# Side-chain substitutions in a minibinder against phosphopantetheine adenylyltransferase

Target sequence: MKNKAIYPGTFDPITYGHIDILTRAAGMFDTVLLAIAASARKNPMFSLEERVALAKEVTQHLPNVEVVGFCELMANFAKKQQATILIRGVRSVSDFEYEWQLANMNRHFAPDLDSVFLLPSQNLSFVSSSLIKDVARHDGDVSTFLPEVVATAMLQKLGKR

Starting binder sequence: MRVYLDIDLIADDEKAKKIMMEMLEVLFKHKVNEFKLSRENSKDPDYYEVNVYMEEKDLEKIEKEYKKIFEKYGVEYEMAAKEDLEGLFR

The predicted pose of the binder on its target:
């Protein structure tokens, strides 16, 4: 093992799909940084502090996972953290087109950062945070996609609890 | 037993993307769920290193499909099967 991996994203909020990827990564590497981006292009449902707190709570069973926020270019943050592995989830071949562009950008900014792509383990990994938010906004049940504490927090944000 | 295909591939960026997308389709088809893309920016920008991790039972069929992809695109490649003794799972 020996390598430090970084799993970056907005995690707004963290989902069972993210936890699946993270759990498998935690079994592969000595340390995994769950790196939560402070800025988002779209207005996030949860503040950075809220996203970090939720992620810490639902990942505390993974002793080699560290949850951190960052507000700089991911490649620069990874270099500062001495991460050698970038973890990305790929749900479909069409997801890979974006991931290819990101990997090409990282060739320039973080040449020592290898990409590891983890494909879904069958079930809920296919469901994005954006889709889950839409389901919740239309009064759909999100309990199969989110840990209970995260689902409760989402409903509170939507004024439904 | 865990094994991996150690793949070296020489292709321009657009062709490499198409090849990687087809390789990924093979993984979804056979429910192989891990691969590593590394050294995209080695000494040669057209040089790609790809490691694909799987159970030994899947090796022959994936290796065969990958050879077809590489030959279809006419690219230079090397591909060798190795035991995953010190790979991602330690």
């Amino acid at each position: 093992m020996k390598n430090k991996a970084i799993y970056p994203g907005t995690f707004d909020p963290i989902t069972y799909g993210h936890i699946d990827i993270l759990t498998r990564a935690a079994g592969m590497f000595d340390t995994v940084l769950l790196a939560i981006a402070a800025s988002a292009r779209k207005n996030p449902m949860f503040s950075l502090e809220e996203r970090v707190a939720l992620a810490k709570e639902v990942t505390q069973h993974l002793p080699n996972v560290e949850v951190v926020g960052f507000c700089e270019l991911m490649a620069n943050f990874a270099k500062k953290q001495q991460a050698t592995i970038l973890i990305r989830g790929v749900r479909s071949v069409s997801d890979f087109e974006y991931e290819w562009q990101l990997a090409n950008m990282n060739r320039h900014f973080a040449p020592d950062l290898d990409s590891v792509f983890l494909l879904p383990s069958q079930n809920l990994s296919f469901v994005s945070s954006s889709l889950i938010k839409d389901v919740a906004r239309h009064d759909g049940d999100v309990s199969t996609f989110l840990p209970e504490v995260v689902a409760t927090a989402m409903l509170q944000k939507l004024g439904k609890r | 037993m865990r094994v991996y295909l150690d793949i070296d591939l020489i292709a321009d960026d657009e062709k490499a993307k198409k090849i990687m997308m087809e390789m990924l389709e093979v993984l979804f088809k056979h429910k192989v769920n891990e691969f590593k893309l590394s050294r995209e920016n080695s000494k040669d920008p057209d040089y790609y290193e790809v490691n694909v991790y799987m159970e030994e039972k899947d090796l022959e069929k994936i290796e065969k499909e990958y050879k077809k992809i590489f030959e279809k695109y006419g690219v230079e490649y090397e591909m060798a099967a190795k035991e995953d003794l010190e790979g991602l799972f330690r």

The target is phosphopantetheine adenylyltransferase from *Proteus mirabilis*, and the binder is a 90-residue miniprotein. The site combines a target helix bearing Val93, Phe96, Glu97, Trp100 and Asn104 with a target strand running from Asp114 to Leu119. In the starting design, the binder's first helix lies against the target helix, its second strand pairs with the target strand, and its C-terminal loop rests on target Met28.

All structures and binding outcomes described here are computed, and none is measured experimentally. Each candidate is built from and compared with the best design so far, called the reference.

## 1. Candidate L27E

L27E, in the binder's first helix, is predicted to diminish binding severely. Leu27 only grazes target Leu119, and the glutamate variant cannot be placed reliably on the target. A charge beside a nonpolar surface may be costly in this design, but so marginal a contact does not explain the size of the effect. The starting design remains the reference.

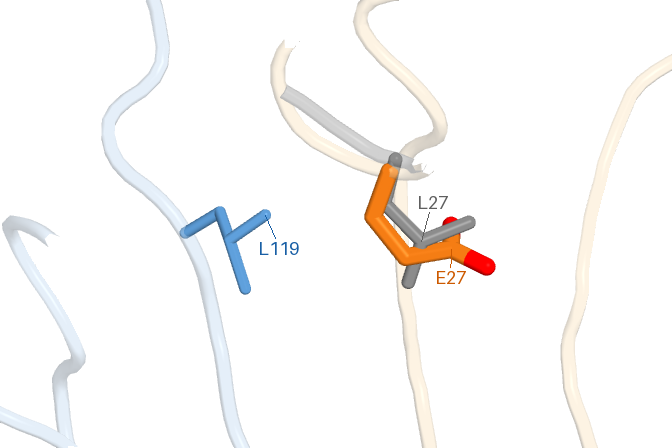
L27E near target Leu119, with the variant superimposed on the earlier pose, the old side chain in gray, the new one in orange and the target in blue. Only one of the repeated predictions is pictured each time, with dashes for its possible hydrogen bonds; the text goes by what most predictions agree on, which may be fewer bonds.

## 2. Candidate F35E

In the second strand, F35E is also predicted to diminish binding greatly. Binder Phe35 nestles against target Phe96, Phe117 and Leu119 while its backbone hydrogen-bonds to that of Phe117. With glutamate, no dependable arrangement emerges, probably because a carboxylate is expensive to bury and cannot replace the ring's hydrophobic packing. Phe35 stays.

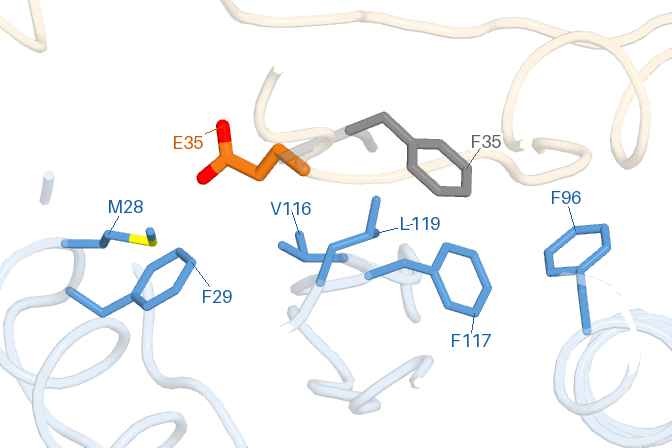
F35E overlaid on the earlier pose, among target residues including Phe96, Phe117 and Leu119.

## 3. Candidate K36R

Predicted binding is essentially unchanged by K36R, one position along the strand. Binder Lys36 lies against target Val116 and forms a salt bridge with target Asp114. Arginine keeps the positive charge but only the Val116 contact, and binder Phe35 loses touch with target Leu119. This particular salt bridge therefore seems dispensable. The reference retains lysine.

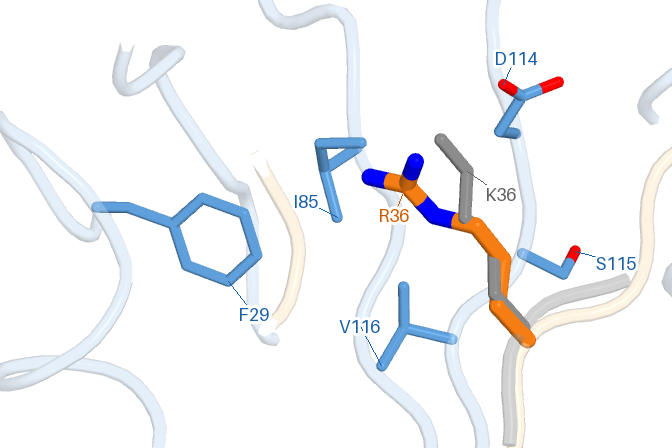
K36R beside target Asp114, Ser115 and Val116.

## 4. Candidate E40K

The charge reversal E40K, in the loop after the second strand, is predicted to boost binding. Binder Glu40 has no persistent partner, whereas lysine reaches target Asp114. Exchanging a negative charge for a positive one near this acidic residue plausibly accounts for the gain. Elsewhere, binder Lys31 meets target Gln122, and binder Phe35 parts from target Leu119. This candidate becomes the reference.

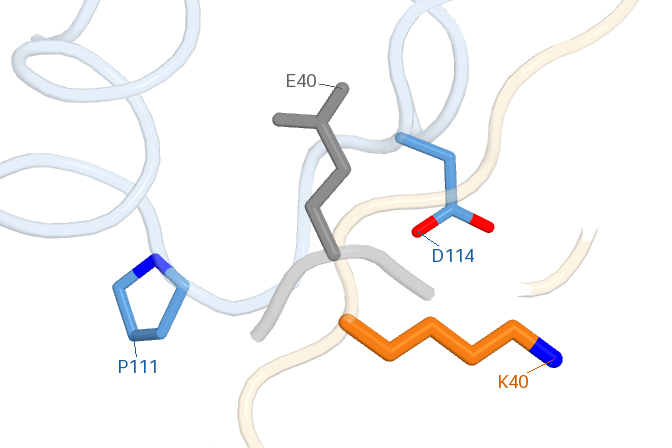
E40K near target Pro111 and Asp114, with the old binder superimposed on the new pose.

## 5. Candidate N33Q/E34G

Together, the substitutions N33Q/E34G at the entrance to the second strand are predicted to boost binding further. In the reference, binder Asn33 contacts target Arg24 and Leu119 and hydrogen-bonds to each through its backbone. Gln33 keeps only the backbone pairing with Leu119. Binder Glu34 rests on target Met28, while Gly34 merely brushes target Phe117 and Leu119. Binder Leu24 gains contact with target Val93, and binder Lys31 leaves target Gln122.

These contacts offer no clear explanation. Glycine may let the strand settle differently, or removing a negative charge may help, but neither substitution can be credited alone. Both are carried forward with E40K.

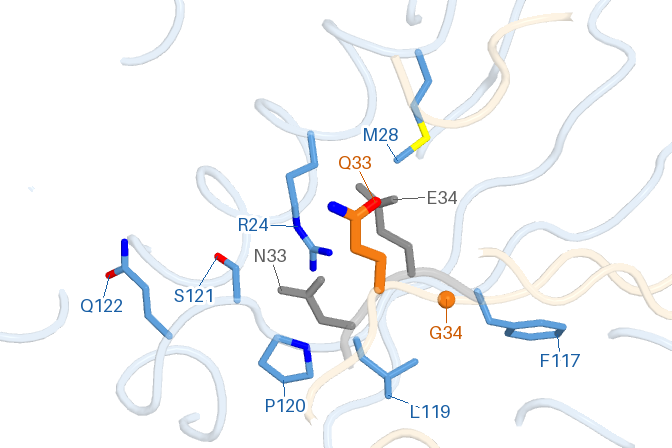
N33Q/E34G and surrounding target residues, including Arg24, Met28, Phe117 and Leu119.

## 6. Candidate M21F/R39Q

M21F/R39Q is predicted to diminish binding. In the first helix, Met21 touches target Val93 and Glu97, and phenylalanine adds target Phe96. Binder loop residue Arg39 hydrogen-bonds to target Asn104 while lying against the like-charged target Arg107. Glutamine removes that repulsion and bonds to Arg107 instead. Binder Tyr48 also reaches Arg107, but binder Asp13 loses its hydrogen bond to target Trp100. The lost bonds may outweigh the additions, although the substitutions cannot be separated. Neither is adopted.

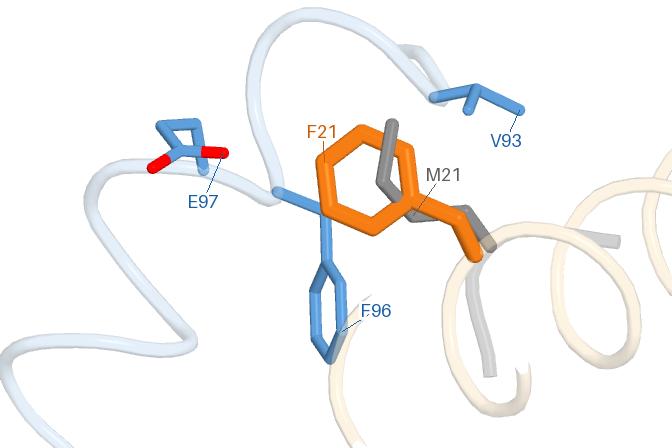
M21F against target Val93, Phe96 and Glu97.

## 7. Candidate L24A/Q33A

Shortening two side chains with L24A/Q33A is predicted to diminish binding. Leu24, in the first helix, spans target Val93, Phe96 and Leu119, whereas alanine reaches only Phe96. Binder Ala33 preserves the backbone pairing with Leu119 and adds a backbone hydrogen bond to target Arg24. Reduced hydrophobic packing at position 24 is thus the likelier cause, though it is not tested alone and the bond from binder Asp13 to target Trp100 also disappears. The reference stands.

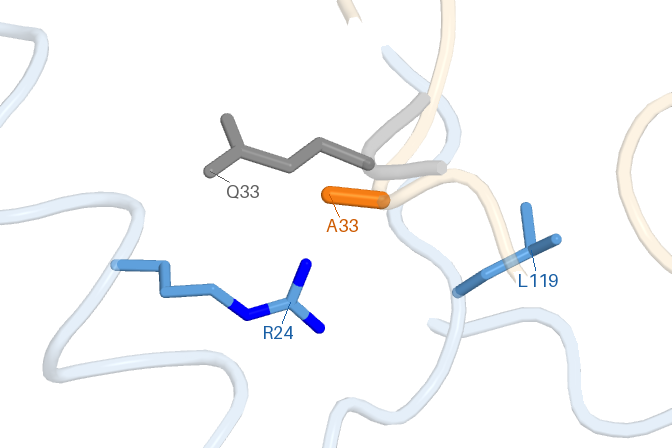
Q33A alongside target Arg24 and Leu119.

## 8. Candidate M21D/L88D

The double substitution M21D/L88D is predicted to diminish binding and is set aside. Binder Asp21 retains methionine's contact with target Val93 but not with target Glu97, which it would tend to repel. In the C-terminal loop, Leu88 sits against target Phe29, while Asp88 only skims target Met28. Binder Asp13 also loses its hydrogen bonds to target Trp100 and Asn104. Either substitution could be responsible, since each trades nonpolar surface for a short, charged group.

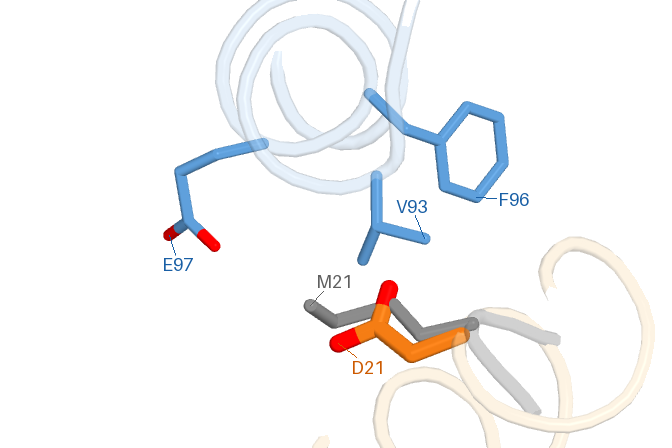
M21D facing target Val93, Phe96 and Glu97.

## 9. Candidate L37F/L88F

Enlarging two leucines with L37F/L88F is likewise predicted to diminish binding. In the second strand, Leu37 touches target Phe117 and pairs with the backbone of target Ser115. Phe37 extends to target Phe96, Trp100 and Ala103 as well, but forfeits the backbone bond. Binder Phe88 exchanges target Phe29 for glancing contact with Met28, Ile85 and Val116.

Although binder Phe35 regains target Leu119, hydrogen bonds vanish from binder Asp13 to target Trp100 and Asn104, and from binder Ser38 to target Asp114. The added bulk may push polar partners out of alignment. Both leucines are kept.

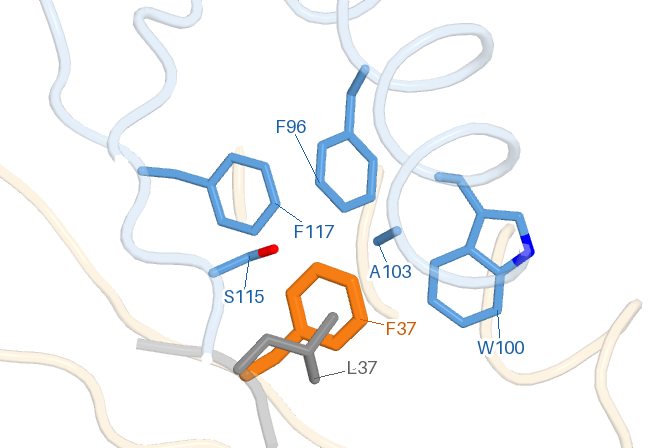
L37F among target Phe96, Trp100, Ala103, Ser115 and Phe117.

## 10. Candidate L27Q/F35D

L27Q/F35D is predicted to diminish binding sharply. In the reference, binder Leu27 lies at the fringe of target Leu119, and binder Phe35 engages target Phe96 and Phe117. The variant has no trustworthy placement from which to read new contacts. By analogy with F35E, an acid in place of the aromatic ring is the probable cause, though Gln27 may contribute. The candidate is discarded.

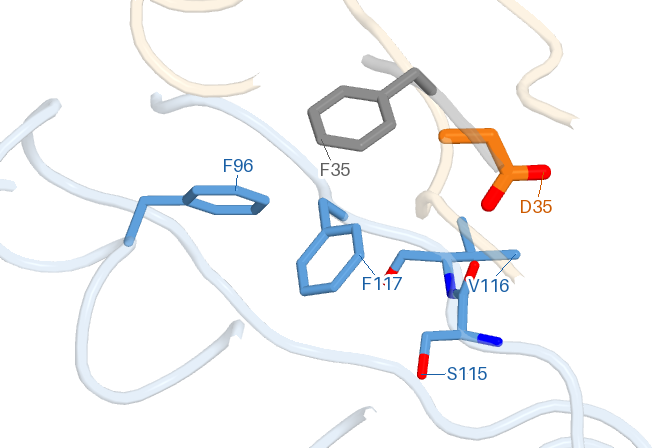
F35D superimposed on the earlier pose, with target Phe96, Ser115, Val116 and Phe117.

## 11. Candidate R90K

At the binder's C-terminus, R90K leaves predicted binding about the same. Arg90 hydrogen-bonds to the backbone of target Gly27 and leans on target Met28. Lysine simply touches Gly27 and approaches the like-charged target Lys2. These terminal interactions appear to matter little, and arginine remains.

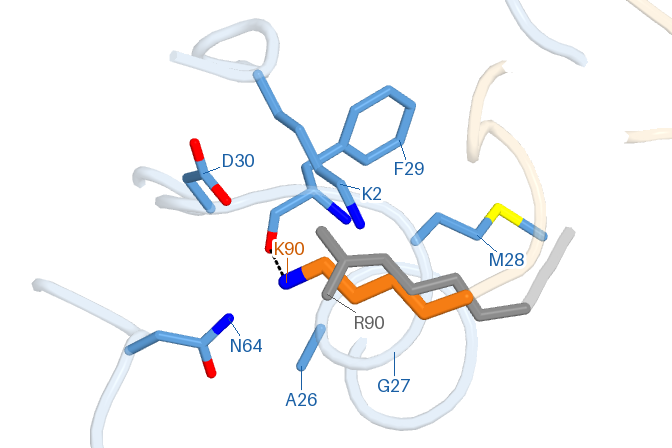
R90K near target residues including Lys2, Gly27 and Met28.

## 12. Candidate F89M

The neighbouring substitution F89M makes no appreciable difference to predicted binding. Binder Phe89 covers target Met28 and Leu118, whereas methionine makes only faint contact with Met28. The ring's packing may be peripheral, or another nonpolar side chain may suffice. The reference keeps Phe89.

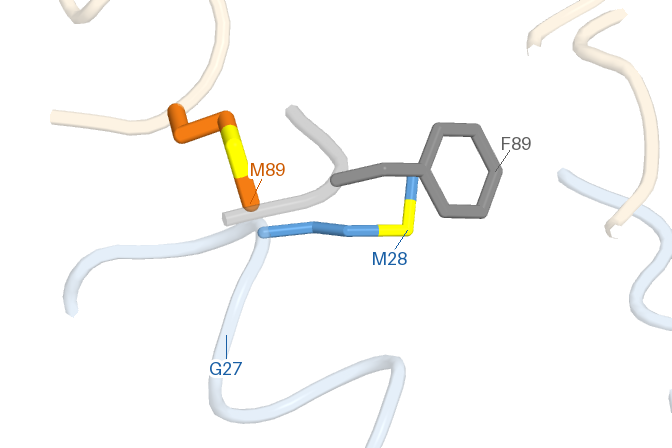
F89M beside target Gly27 and Met28, with the old binder overlaid on the new pose.

## 13. Candidate D13N

Removing a charge from the first helix with D13N is predicted to be neutral for binding. Like Asp13, asparagine hydrogen-bonds to target Trp100 and Asn104, and it also rests against the tryptophan. Hydrogen bonding therefore seems more relevant here than charge. The substitution is not carried forward.

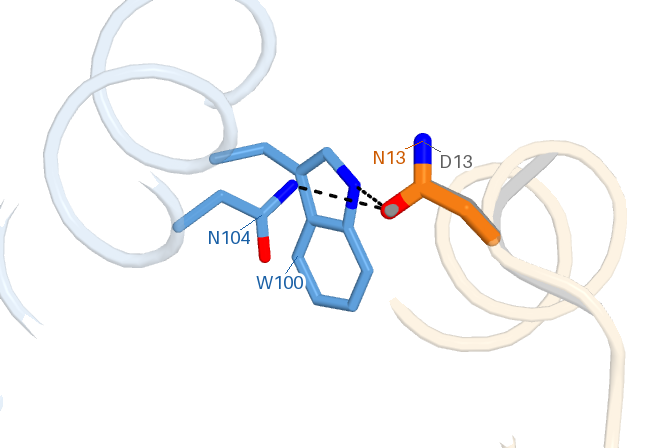
D13N with target Trp100 and Asn104.

## 14. Candidate K17N

One helical turn away, K17N is predicted to diminish binding strongly. Binder Lys17 lies along target Trp100 and forms a salt bridge with target Glu97, a dual role suited to its long, charge-tipped side chain. Asparagine still touches Trp100 and hydrogen-bonds to it, but the salt bridge is gone. Binder Ala16 also leaves Trp100, and binder Asp13 loses its bonds to target Trp100 and Asn104. This wider disturbance may explain the large penalty. Lys17 is retained.

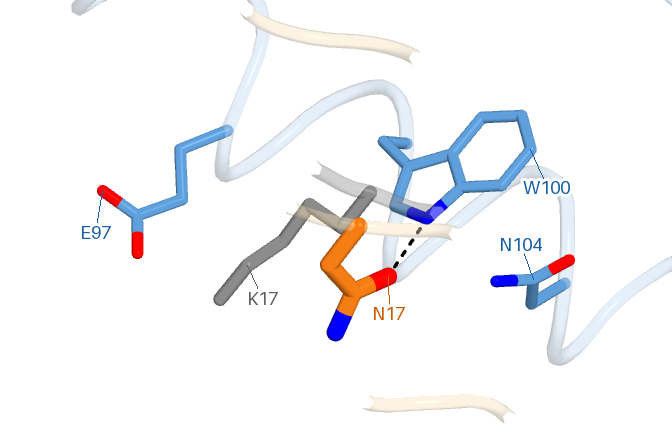
K17N next to target Glu97, Trp100 and Asn104.

## 15. Candidate L27E

L27E, now made in the reference carrying N33Q/E34G/E40K, is predicted to boost binding. Glutamate, like leucine, only grazes target Leu119. Binder Phe35 recovers its contact with Leu119, while binder Glu25 withdraws from target Val93.

The same substitution is severely unfavourable in the starting design, so its effect depends on the surrounding sequence. The intervening substitutions may let the interface accommodate a charge at its rim, but the contacts do not establish why the outcome reverses. This candidate becomes the reference.

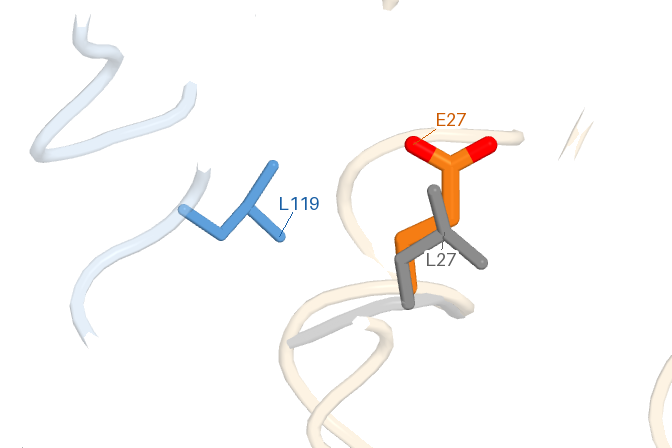
L27E beside target Leu119.

## 16. Candidate R90L

With R90L, predicted binding stays about level. Binder Arg90 now scarcely reaches target Gly27, and leucine finds no lasting partner. As with R90K, the terminal side chain appears to contribute little, and the reference is unchanged.

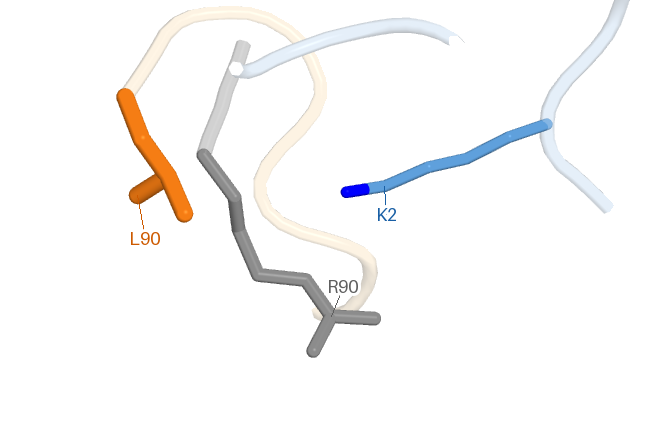
R90L shown with target Lys2.

## The final design and what the target favours

The best design is candidate 15, which carries L27E/N33Q/E34G/E40K and is predicted to bind far better than the starting design, with a confidently modelled interface.

Final binder sequence: MRVYLDIDLIADDEKAKKIMMEMLEVEFKHKVQGFKLSRKNSKDPDYYEVNVYMEEKDLEKIEKEYKKIFEKYGVEYEMAAKEDLEGLFR

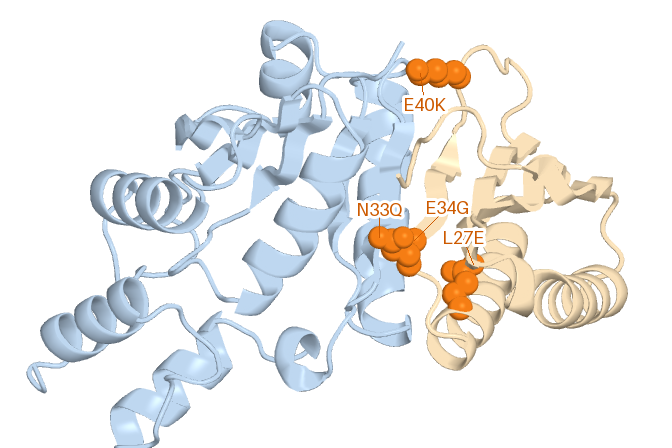
The whole final complex, with the target in pale blue, the binder in pale orange and the side chains that differ from the start as orange spheres.

The predictions favour a hydrophobic centre supported by strand pairing. Binder Met20, Met21, Leu24, Phe28 and Phe35 cover the surface formed by target Val93, Phe96, Phe117 and Leu119, while the backbone at binder positions 33, 35 and 37 pairs with the target strand. Phenylalanine is strongly preferred to an acid at 35. Methionine at 21 and leucines at 24 and 37 also appear preferable, although that evidence comes from double substitutions.

Around this centre, the predictions favour lysine at binder position 17 beside target Trp100 and Glu97, a hydrogen-bonding side chain at 13 for target Trp100 and Asn104, and lysine at 40, which in the final model touches target Asp112 and forms a salt bridge with Asp114. Binder Gln33 and Gly34 are favoured as a pair, and Glu27 only in the design that also has this pair and Lys40. Binder positions 36, 89 and 90 tolerate the replacements tried. The changes to avoid, on these predictions, are placing acids in the hydrophobic centre, shortening Lys17, and adding bulk at the expense of strand pairing or the hydrogen bonds around target Trp100.